Reading a nanobody interface with a TonB family protein

A protein surface that mixes strand backbone, greasy side chains and charges poses an awkward chemical problem: a binder must cover the nonpolar parts without stripping polar groups of water and leaving them unpaired. Here that surface belonged to a TonB family protein from Erwinia aphidicola, possibly a single domain of it, and the binder was a nanobody. All the structures and binding effects described below were computed, and none was measured.

Target sequence: MLCFVILLIFSSSSIAQTNTITYPPRAERLRITGYVEMTYDIDKSGKVDSLIITDSYPHGVFEAAVKKSAKNWVFEPDNPRRVTKQRVFFK

Starting nanobody: QVQLQESGGGLVQSGGSLRLSCAASRNIISSFSFGWYRQAPGNQRELVASILSGGSTSYVDSVKGRFTISRDIAENTVYLQMNSLNPEDTAVYYCKGFLLRLSDDYDYWGKGTQVTVSS

A model of the two together, with the target as the first chain:
């Protein structure tokens, strides 16, 4: 049941909680690789806000997984900021 | 509200070309993603081509090399250039505008434009 993707959104040396994206099971089984590119805000509570996916490859494969996983991401509180370009790879 | 209006359809002979236009009522071309879909009689609507807000494009295999999706931000318009048309391309073509966001998807559809390819 565990589908694992190592997400490079965080530094592994400094974060106790890992922000992840679940590899879509069908894409993993078919060995489909790709990427998603997005922009988003991190609010005062450390939650993602205003996320928009701006690019992806292949279209229609990884976007839903990013959107679903990003709802659970947690960052350091009291450091609001905008991530203007983040590309994540599915390998 | 966003309204999308397709144009450029018509009757064309096999091997011919058409350029479809999708005009948006608001300046959303750079911030939205767009897709062209088609529906032949008796079939479900199917994706043909898409362009994401970051500019990347994708095509279904049956149209690769023949169709090109593009946009002109200044004209608030998305295009589908269709070359080497064959009768199997006959359908109503629809423009869809959408955002890939966490909370809400905003989907806007045009009313469609007929493309008929004669043999």

Residues are numbered sequentially along each chain, without an antibody numbering scheme. At the start, the binder's CDR2 loop lay against target Thr54, Asp55, Ser56 and His59, while CDR3 reached target Val48, Leu51, Ile53 and the helical Lys67. Each candidate was made from the best design so far, called the parent, and compared with it.

Candidate 1 combined G54P in CDR2 with R101Y in CDR3. Binder Gly54 had shared a backbone hydrogen bond with target Thr54, and Arg101 had grazed target Leu51, Ile52 and Lys67. Against the target, this variant showed a predicted loss in affinity. No reliable binding arrangement emerged. Proline lacks an amide hydrogen and restricts the backbone, so it may have disturbed the pairing, although the tyrosine could also have been responsible.

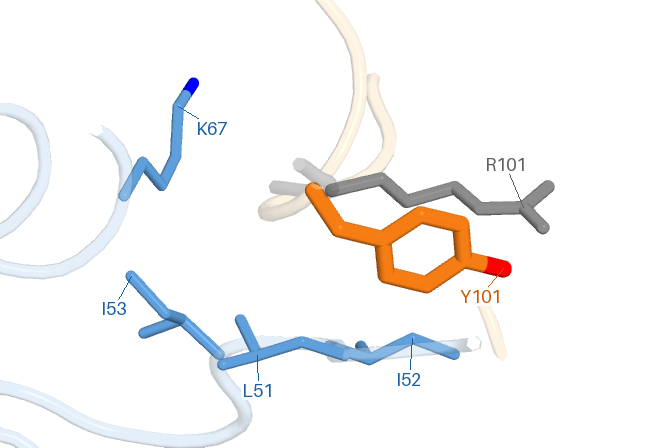
R101Y overlaid on the parent's pose near target Leu51, Ile52, Ile53 and Lys67, with the old side chain gray, the new one orange and target residues blue. Each close-up shows one of several predicted models, with close polar atoms joined by dashes; the text follows the consensus of the predictions, so the two can differ.

Candidate 2 paired L52K with L100W. Binder Leu52 had rested on target Asp55, Ser56 and His59, while Leu100 had both packed against target Ile53 and hydrogen-bonded to its backbone. The resulting nanobody was predicted to bind more loosely than the parent, and it could not be placed with confidence. A bulky indole may have crowded the paired backbones, but the two swaps were not separated.

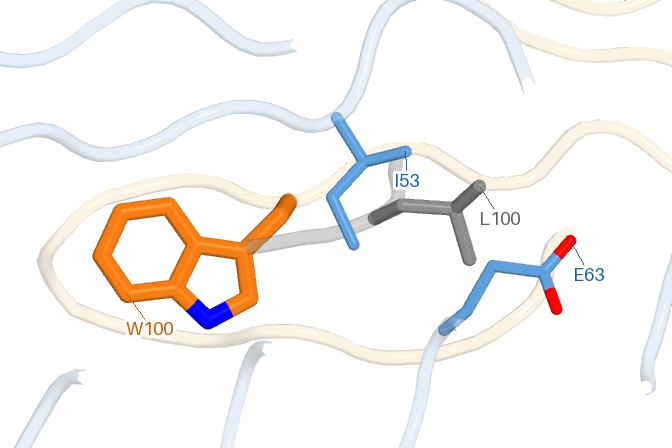
L100W overlaid on the parent's pose, with target Ile53 and Glu63.

Candidate 3 carried S53I and S58N, both in CDR2. Binder Ser53 had only brushed target Ile53 and Thr54, and Ser58 had leaned on target His59. The variant was expected to leave the nanobody better able to bind, and it became the parent. The new isoleucine packed on target Thr54 and formed a backbone hydrogen bond with it, Asn58 kept the histidine contact, and binder Ser56 gained a hydrogen bond to the backbone of target Ser56. Beta-branched residues favor extended backbones, which could explain the added pairing, though the asparagine may have contributed.

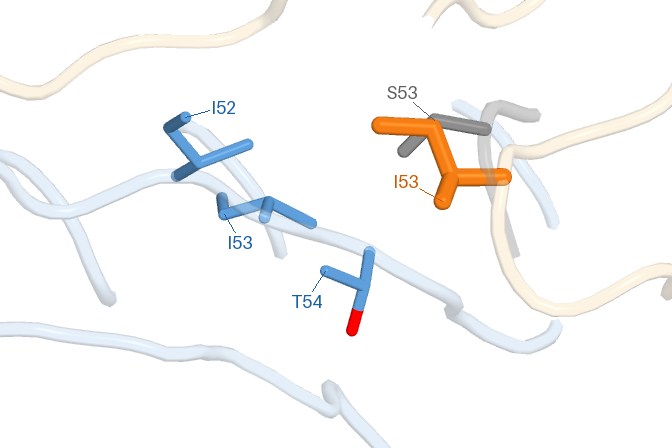
S53I beside target Ile52, Ile53 and Thr54.

Candidate 4 introduced S56Y and L100R. Binder Ser56 had hydrogen-bonded to target Asp55, His59 and the Ser56 backbone, and Leu100 had sat against target Ile53. Predicted recognition of the target was much poorer than in the parent, with no dependable pose. Tyrosine may have been too large for the serine's polar niche, or arginine too polar to cover an isoleucine.

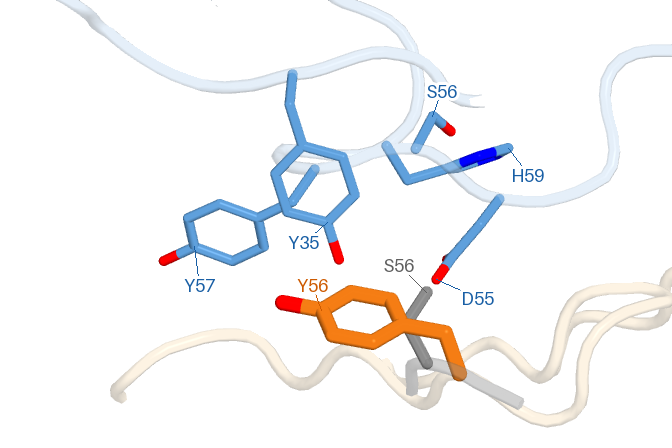
S56Y with target Tyr35, Asp55, Ser56, Tyr57 and His59.

Candidate 5 made one swap, I51R, at a CDR2 position with no consistent target contact. In the prediction, this mutant looked like a wash, so the parent stayed. The arginine found no steady partner either. Neighboring side chains in a strand point to opposite faces, and this one probably faced away from the target.

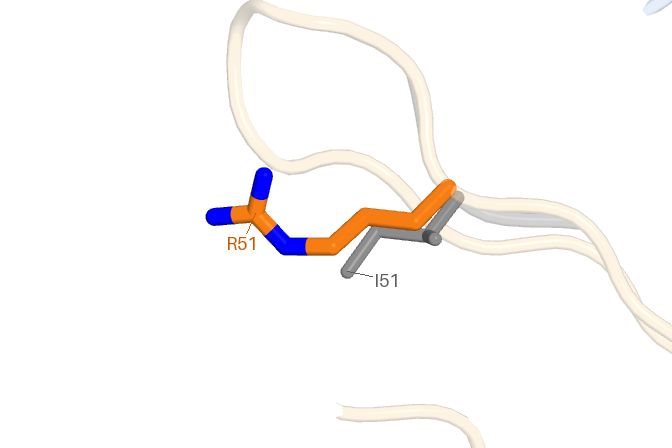
I51R, with no target residue close enough to be drawn.

Candidate 6 was S50K, replacing a CDR2 serine that had hydrogen-bonded to target His59. The calculation flagged a possible large loss of affinity and gave no convincing complex. Because this swap came alone, the effect belonged to it: a long, charged side chain probably could not fit beside the histidine.

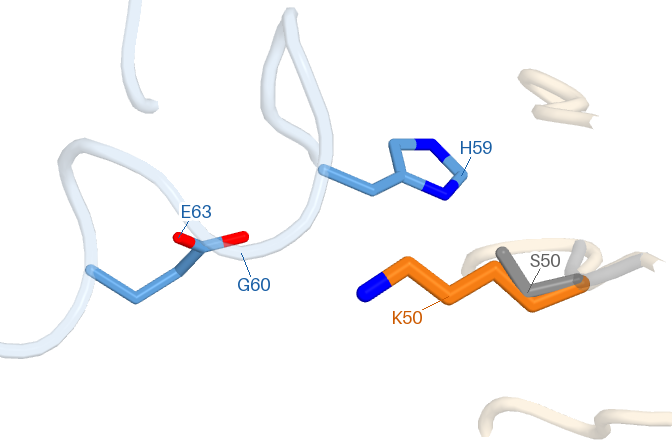
S50K overlaid on the parent's pose near target His59, Gly60 and Glu63.

Candidate 7 joined I53S to L100N. Binder Ile53 and Leu100 had supplied packing and backbone hydrogen bonds to target Thr54 and Ile53, respectively. This variant showed a steep drop in computed affinity, and its position on the target was uncertain. The starting design had docked with serine at 53, so suspicion fell more on the asparagine, a poor cover for a nonpolar surface, or on weakening both contacts together.

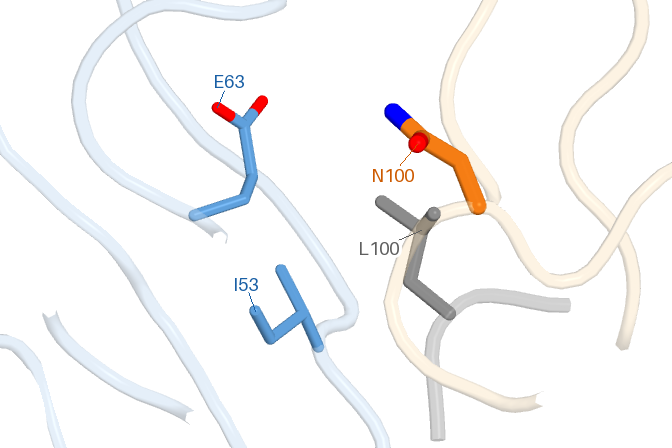
L100N overlaid on the parent's pose, with target Ile53 and Glu63.

Candidate 8 was S56L alone, at the binder serine that hydrogen-bonded to target Asp55, Ser56 and His59. The result was predicted to be a far looser binder than the parent, and no trustworthy pose remained. Leucine added bulk and removed the hydroxyl, probably leaving the aspartate crowded and unpartnered. Changing this position was thus enough by itself to upset the modelled complex.

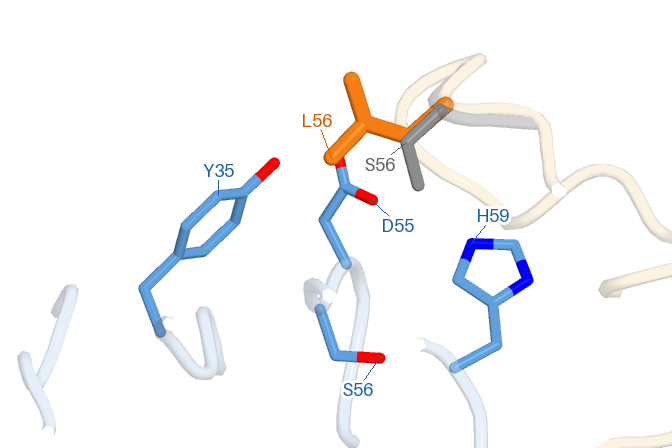
S56L overlaid on the parent's pose among target Tyr35, Asp55, Ser56 and His59.

Candidate 9 brought F98W and S103N into CDR3, where neither old residue had touched the target consistently. The variant was predicted to be better able to bind, and both swaps were carried forward. Binder Trp98 packed on target His59, and Asn103 just reached target Lys71. Framework Leu47 also met the histidine, and binder Asn58 settled on target Tyr57. In exchange, binder Ser50 and Leu52 let go of His59, and binder Ser56 kept only its bond to target Asp55. The larger ring plausibly reached where phenylalanine could not, although neither swap was tested alone.

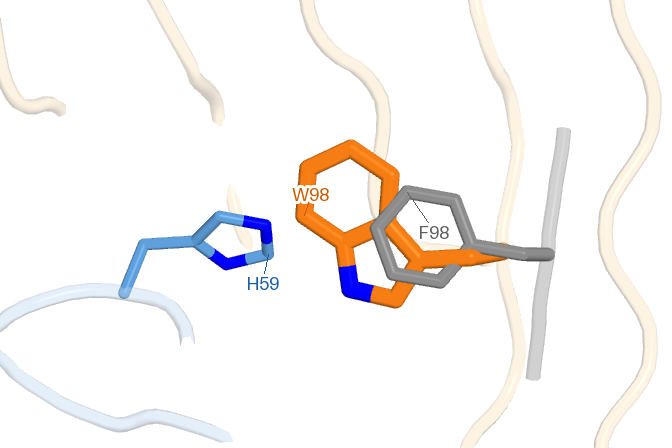
F98W next to target His59.

Candidate 10 combined I53K and R101F. Binder Ile53 had paired with and packed on target Thr54, and Arg101 by now made a hydrogen bond through its backbone to target Lys67. Modelled recognition fell far below the parent's, and no pose was credible. Lysine may have supported the strand pairing less well, or an aromatic ring may have suited position 101 badly, as was also possible in candidate 1.

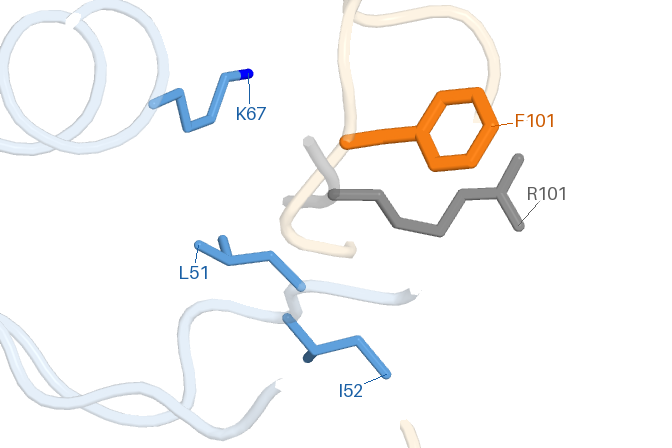
R101F overlaid on the parent's pose near target Leu51, Ile52 and Lys67.

Candidate 11 carried S56K and L102Y. Binder Ser56 had hydrogen-bonded to target Asp55. Leu102 had nestled among target Val48, Leu51, Lys67, Ala70 and Lys71 while bonding to the Leu51 backbone. Computationally, the mutant looked like a long step backward, with no secure placement. Lysine might have paired with the aspartate, but like the earlier replacements at 56 it was much larger than serine. Tyrosine may also have overfilled the leucine's pocket.

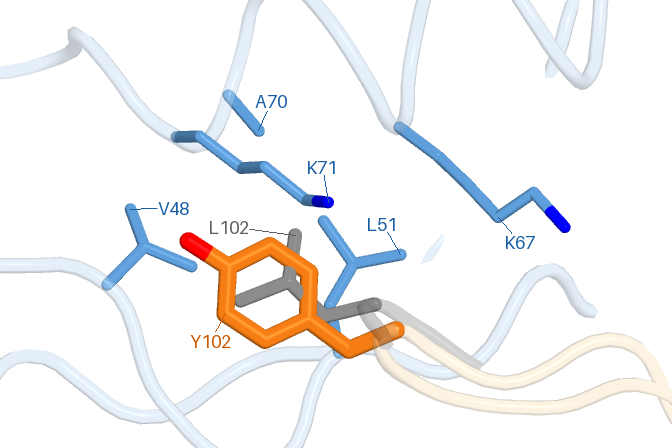
L102Y among target Val48, Leu51, Lys67, Ala70 and Lys71.

Candidate 12 made L100H and N103R. Binder Leu100 had packed on target Ile53 and Glu63 and bonded to the Ile53 backbone, while Asn103 had skimmed target Lys71. The prediction flagged a possible severe loss of affinity. Binder His100 kept the backbone bond but lost the packing, and Arg103 put a positive charge near target Lys71. Lost nonpolar contact and repulsion probably outweighed a new contact between binder Arg101 and target Ile52.

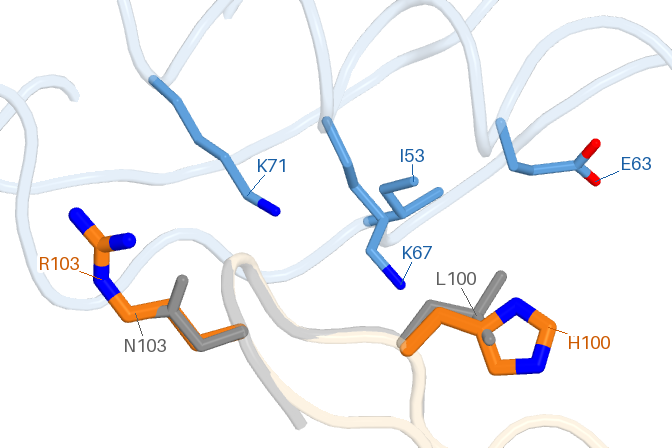
L100H and N103R with target Ile53, Glu63, Lys67 and Lys71.

Candidate 13 paired I53T with L99Q. Binder Ile53 had packed on and paired with target Thr54, and Leu99 had lain on target Ile52. This variant showed a large loss in predicted affinity. Both new residues kept those contacts, yet binder Leu47 and Trp98 left target His59, and Asn58 left target Tyr57. More polar side chains may have held the binder less firmly, but the contacts did not explain the distant losses.

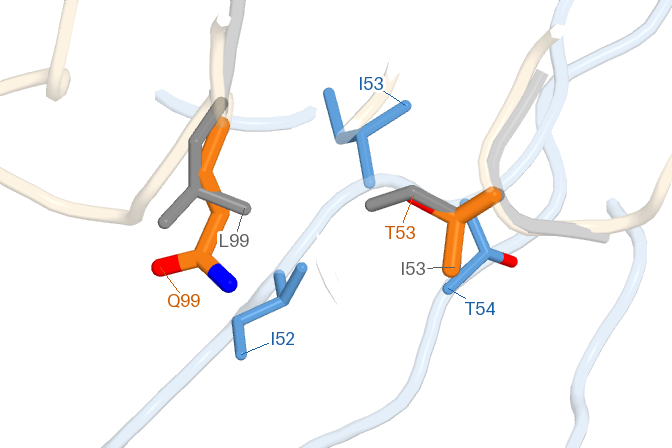
I53T and L99Q beside target Ile52, Ile53 and Thr54.

Candidate 14 was G54A alone, at the CDR2 glycine whose backbone bonded to target Thr54. The resulting nanobody was predicted to bind more tightly than the parent and replaced it. Alanine preserved the hydrogen bond and added packing on target Thr54 and Asp55. Its methyl group probably filled a small gap and steadied the loop while, unlike proline, retaining the amide hydrogen.

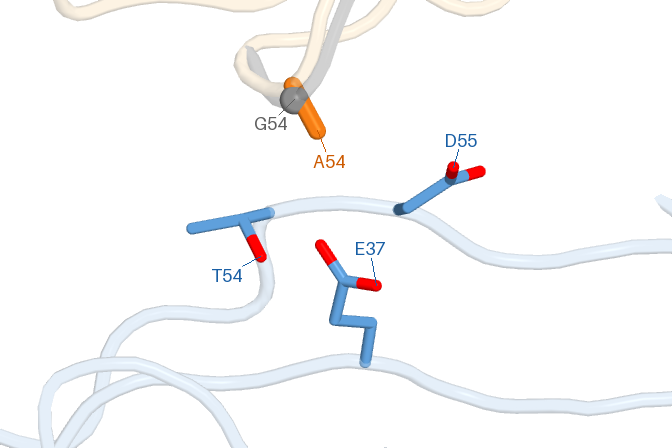
G54A near target Glu37, Thr54 and Asp55.

Candidate 15 introduced L102E and D105V. Binder Leu102 had occupied the pocket between target Val48, Leu51 and the helix, and Asp105 had formed a salt bridge with target Lys67. The variant was expected to be far less able to bind, and no well-defined complex formed. The swaps removed the salt bridge and offered a carboxylate to a largely nonpolar pocket, and either could have been costly. The target's lysines probably presented their hydrocarbon stems to position 102.

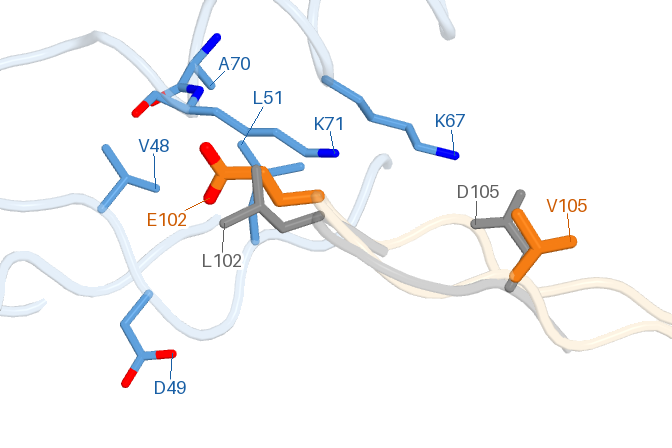
L102E and D105V overlaid on the parent's pose near target Val48, Leu51, Lys67, Ala70 and Lys71.

Candidate 16 combined L52K with Y106E. Binder Leu52 had packed on target Asp55 and Ser56, whereas Tyr106 in CDR3 had no lasting contact. Predicted recognition was about equal to that of the parent, which was retained. Binder Lys52 packed on target Asp55, formed a salt bridge with it and hydrogen-bonded to the target's Ser56 backbone, while Glu106 stayed unengaged. Binder Ala54 lost its contact with target Asp55, and Leu102 its contact with target Ala70, perhaps cancelling the gains. This tolerance of lysine pointed to the tryptophan as the likelier problem in candidate 2.

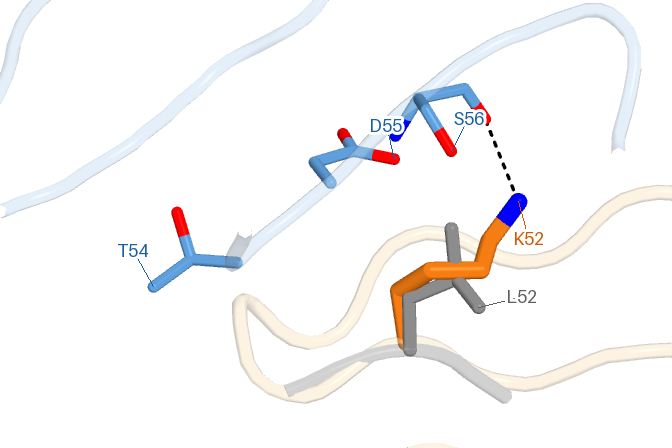
L52K with target Thr54, Asp55 and Ser56.

Candidate 17 carried W98H and L102I. Binder Trp98 had covered target His59, and Leu102 had filled its pocket while bonding to the backbone of target Leu51. By prediction, this mutant looked like a major step backward, and it had no reliable pose. The smaller ring may have fallen short of the histidine, or isoleucine, which branches nearer the backbone than leucine, may have misfitted the pocket.

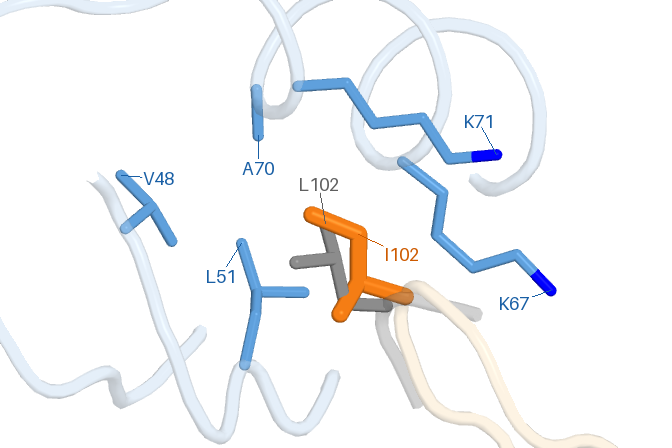
L102I among target Val48, Leu51, Lys67, Ala70 and Lys71.

Candidate 18 made L52I and L99V. Binder Leu52 had rested on target Asp55 and Ser56, and Leu99 on target Ile52. The calculation flagged a possible large affinity loss. The new isoleucine reached only target Asp55, and the valine scarcely met target Ile52. Binder Ile53 lost its backbone bond to target Thr54, Ala54 stopped packing on that threonine, and Leu47 left target His59. Both positions seemed to need the reach that early branching took away, though their effects were not separated.

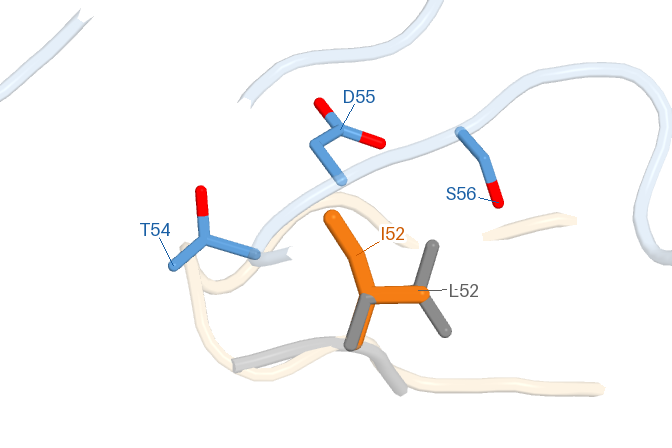
L52I beside target Thr54, Asp55 and Ser56.

The best design overall was candidate 14, carrying S53I, G54A, S58N, F98W and S103N. It was predicted to bind far better than the starting nanobody, with a confidently modelled interface.

Final nanobody: QVQLQESGGGLVQSGGSLRLSCAASRNIISSFSFGWYRQAPGNQRELVASILIAGSTNYVDSVKGRFTISRDIAENTVYLQMNSLNPEDTAVYYCKGWLLRLNDDYDYWGKGTQVTVSS

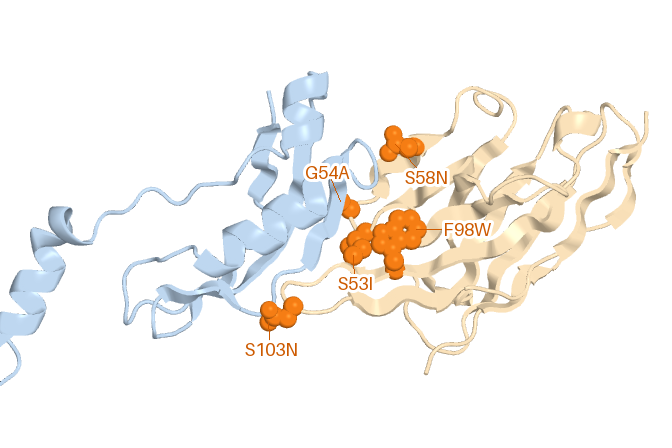
The final complex, with the target pale blue, the binder pale orange and side chains that differ from the start shown as orange spheres.

For this target, the predictions favored backbone pairing with its Leu51, Ile53 and Thr54, supported by closely fitting side chains. In the binder's CDR2, that meant isoleucine at 53, alanine at 54, a small hydroxyl at 56 for target Asp55, and leucine or lysine at 52. In CDR3, it meant leucines at 99 and 100 over target Ile52 and Ile53, leucine at 102 in the pocket beside the helix, and an aspartate at 105 facing target Lys67. Binder Trp98 and Leu47 covered target His59, and Asn58 met target Tyr57.

The clearest things to avoid, each tested alone, were lysine at binder position 50 and leucine at 56. Paired swaps argued more tentatively against other large residues at 56, proline at 54, polar replacements at 53, aromatics at 101, a smaller ring at 98, positive charge near target Lys71, and exchanging the CDR3 leucines, even for close chemical relatives.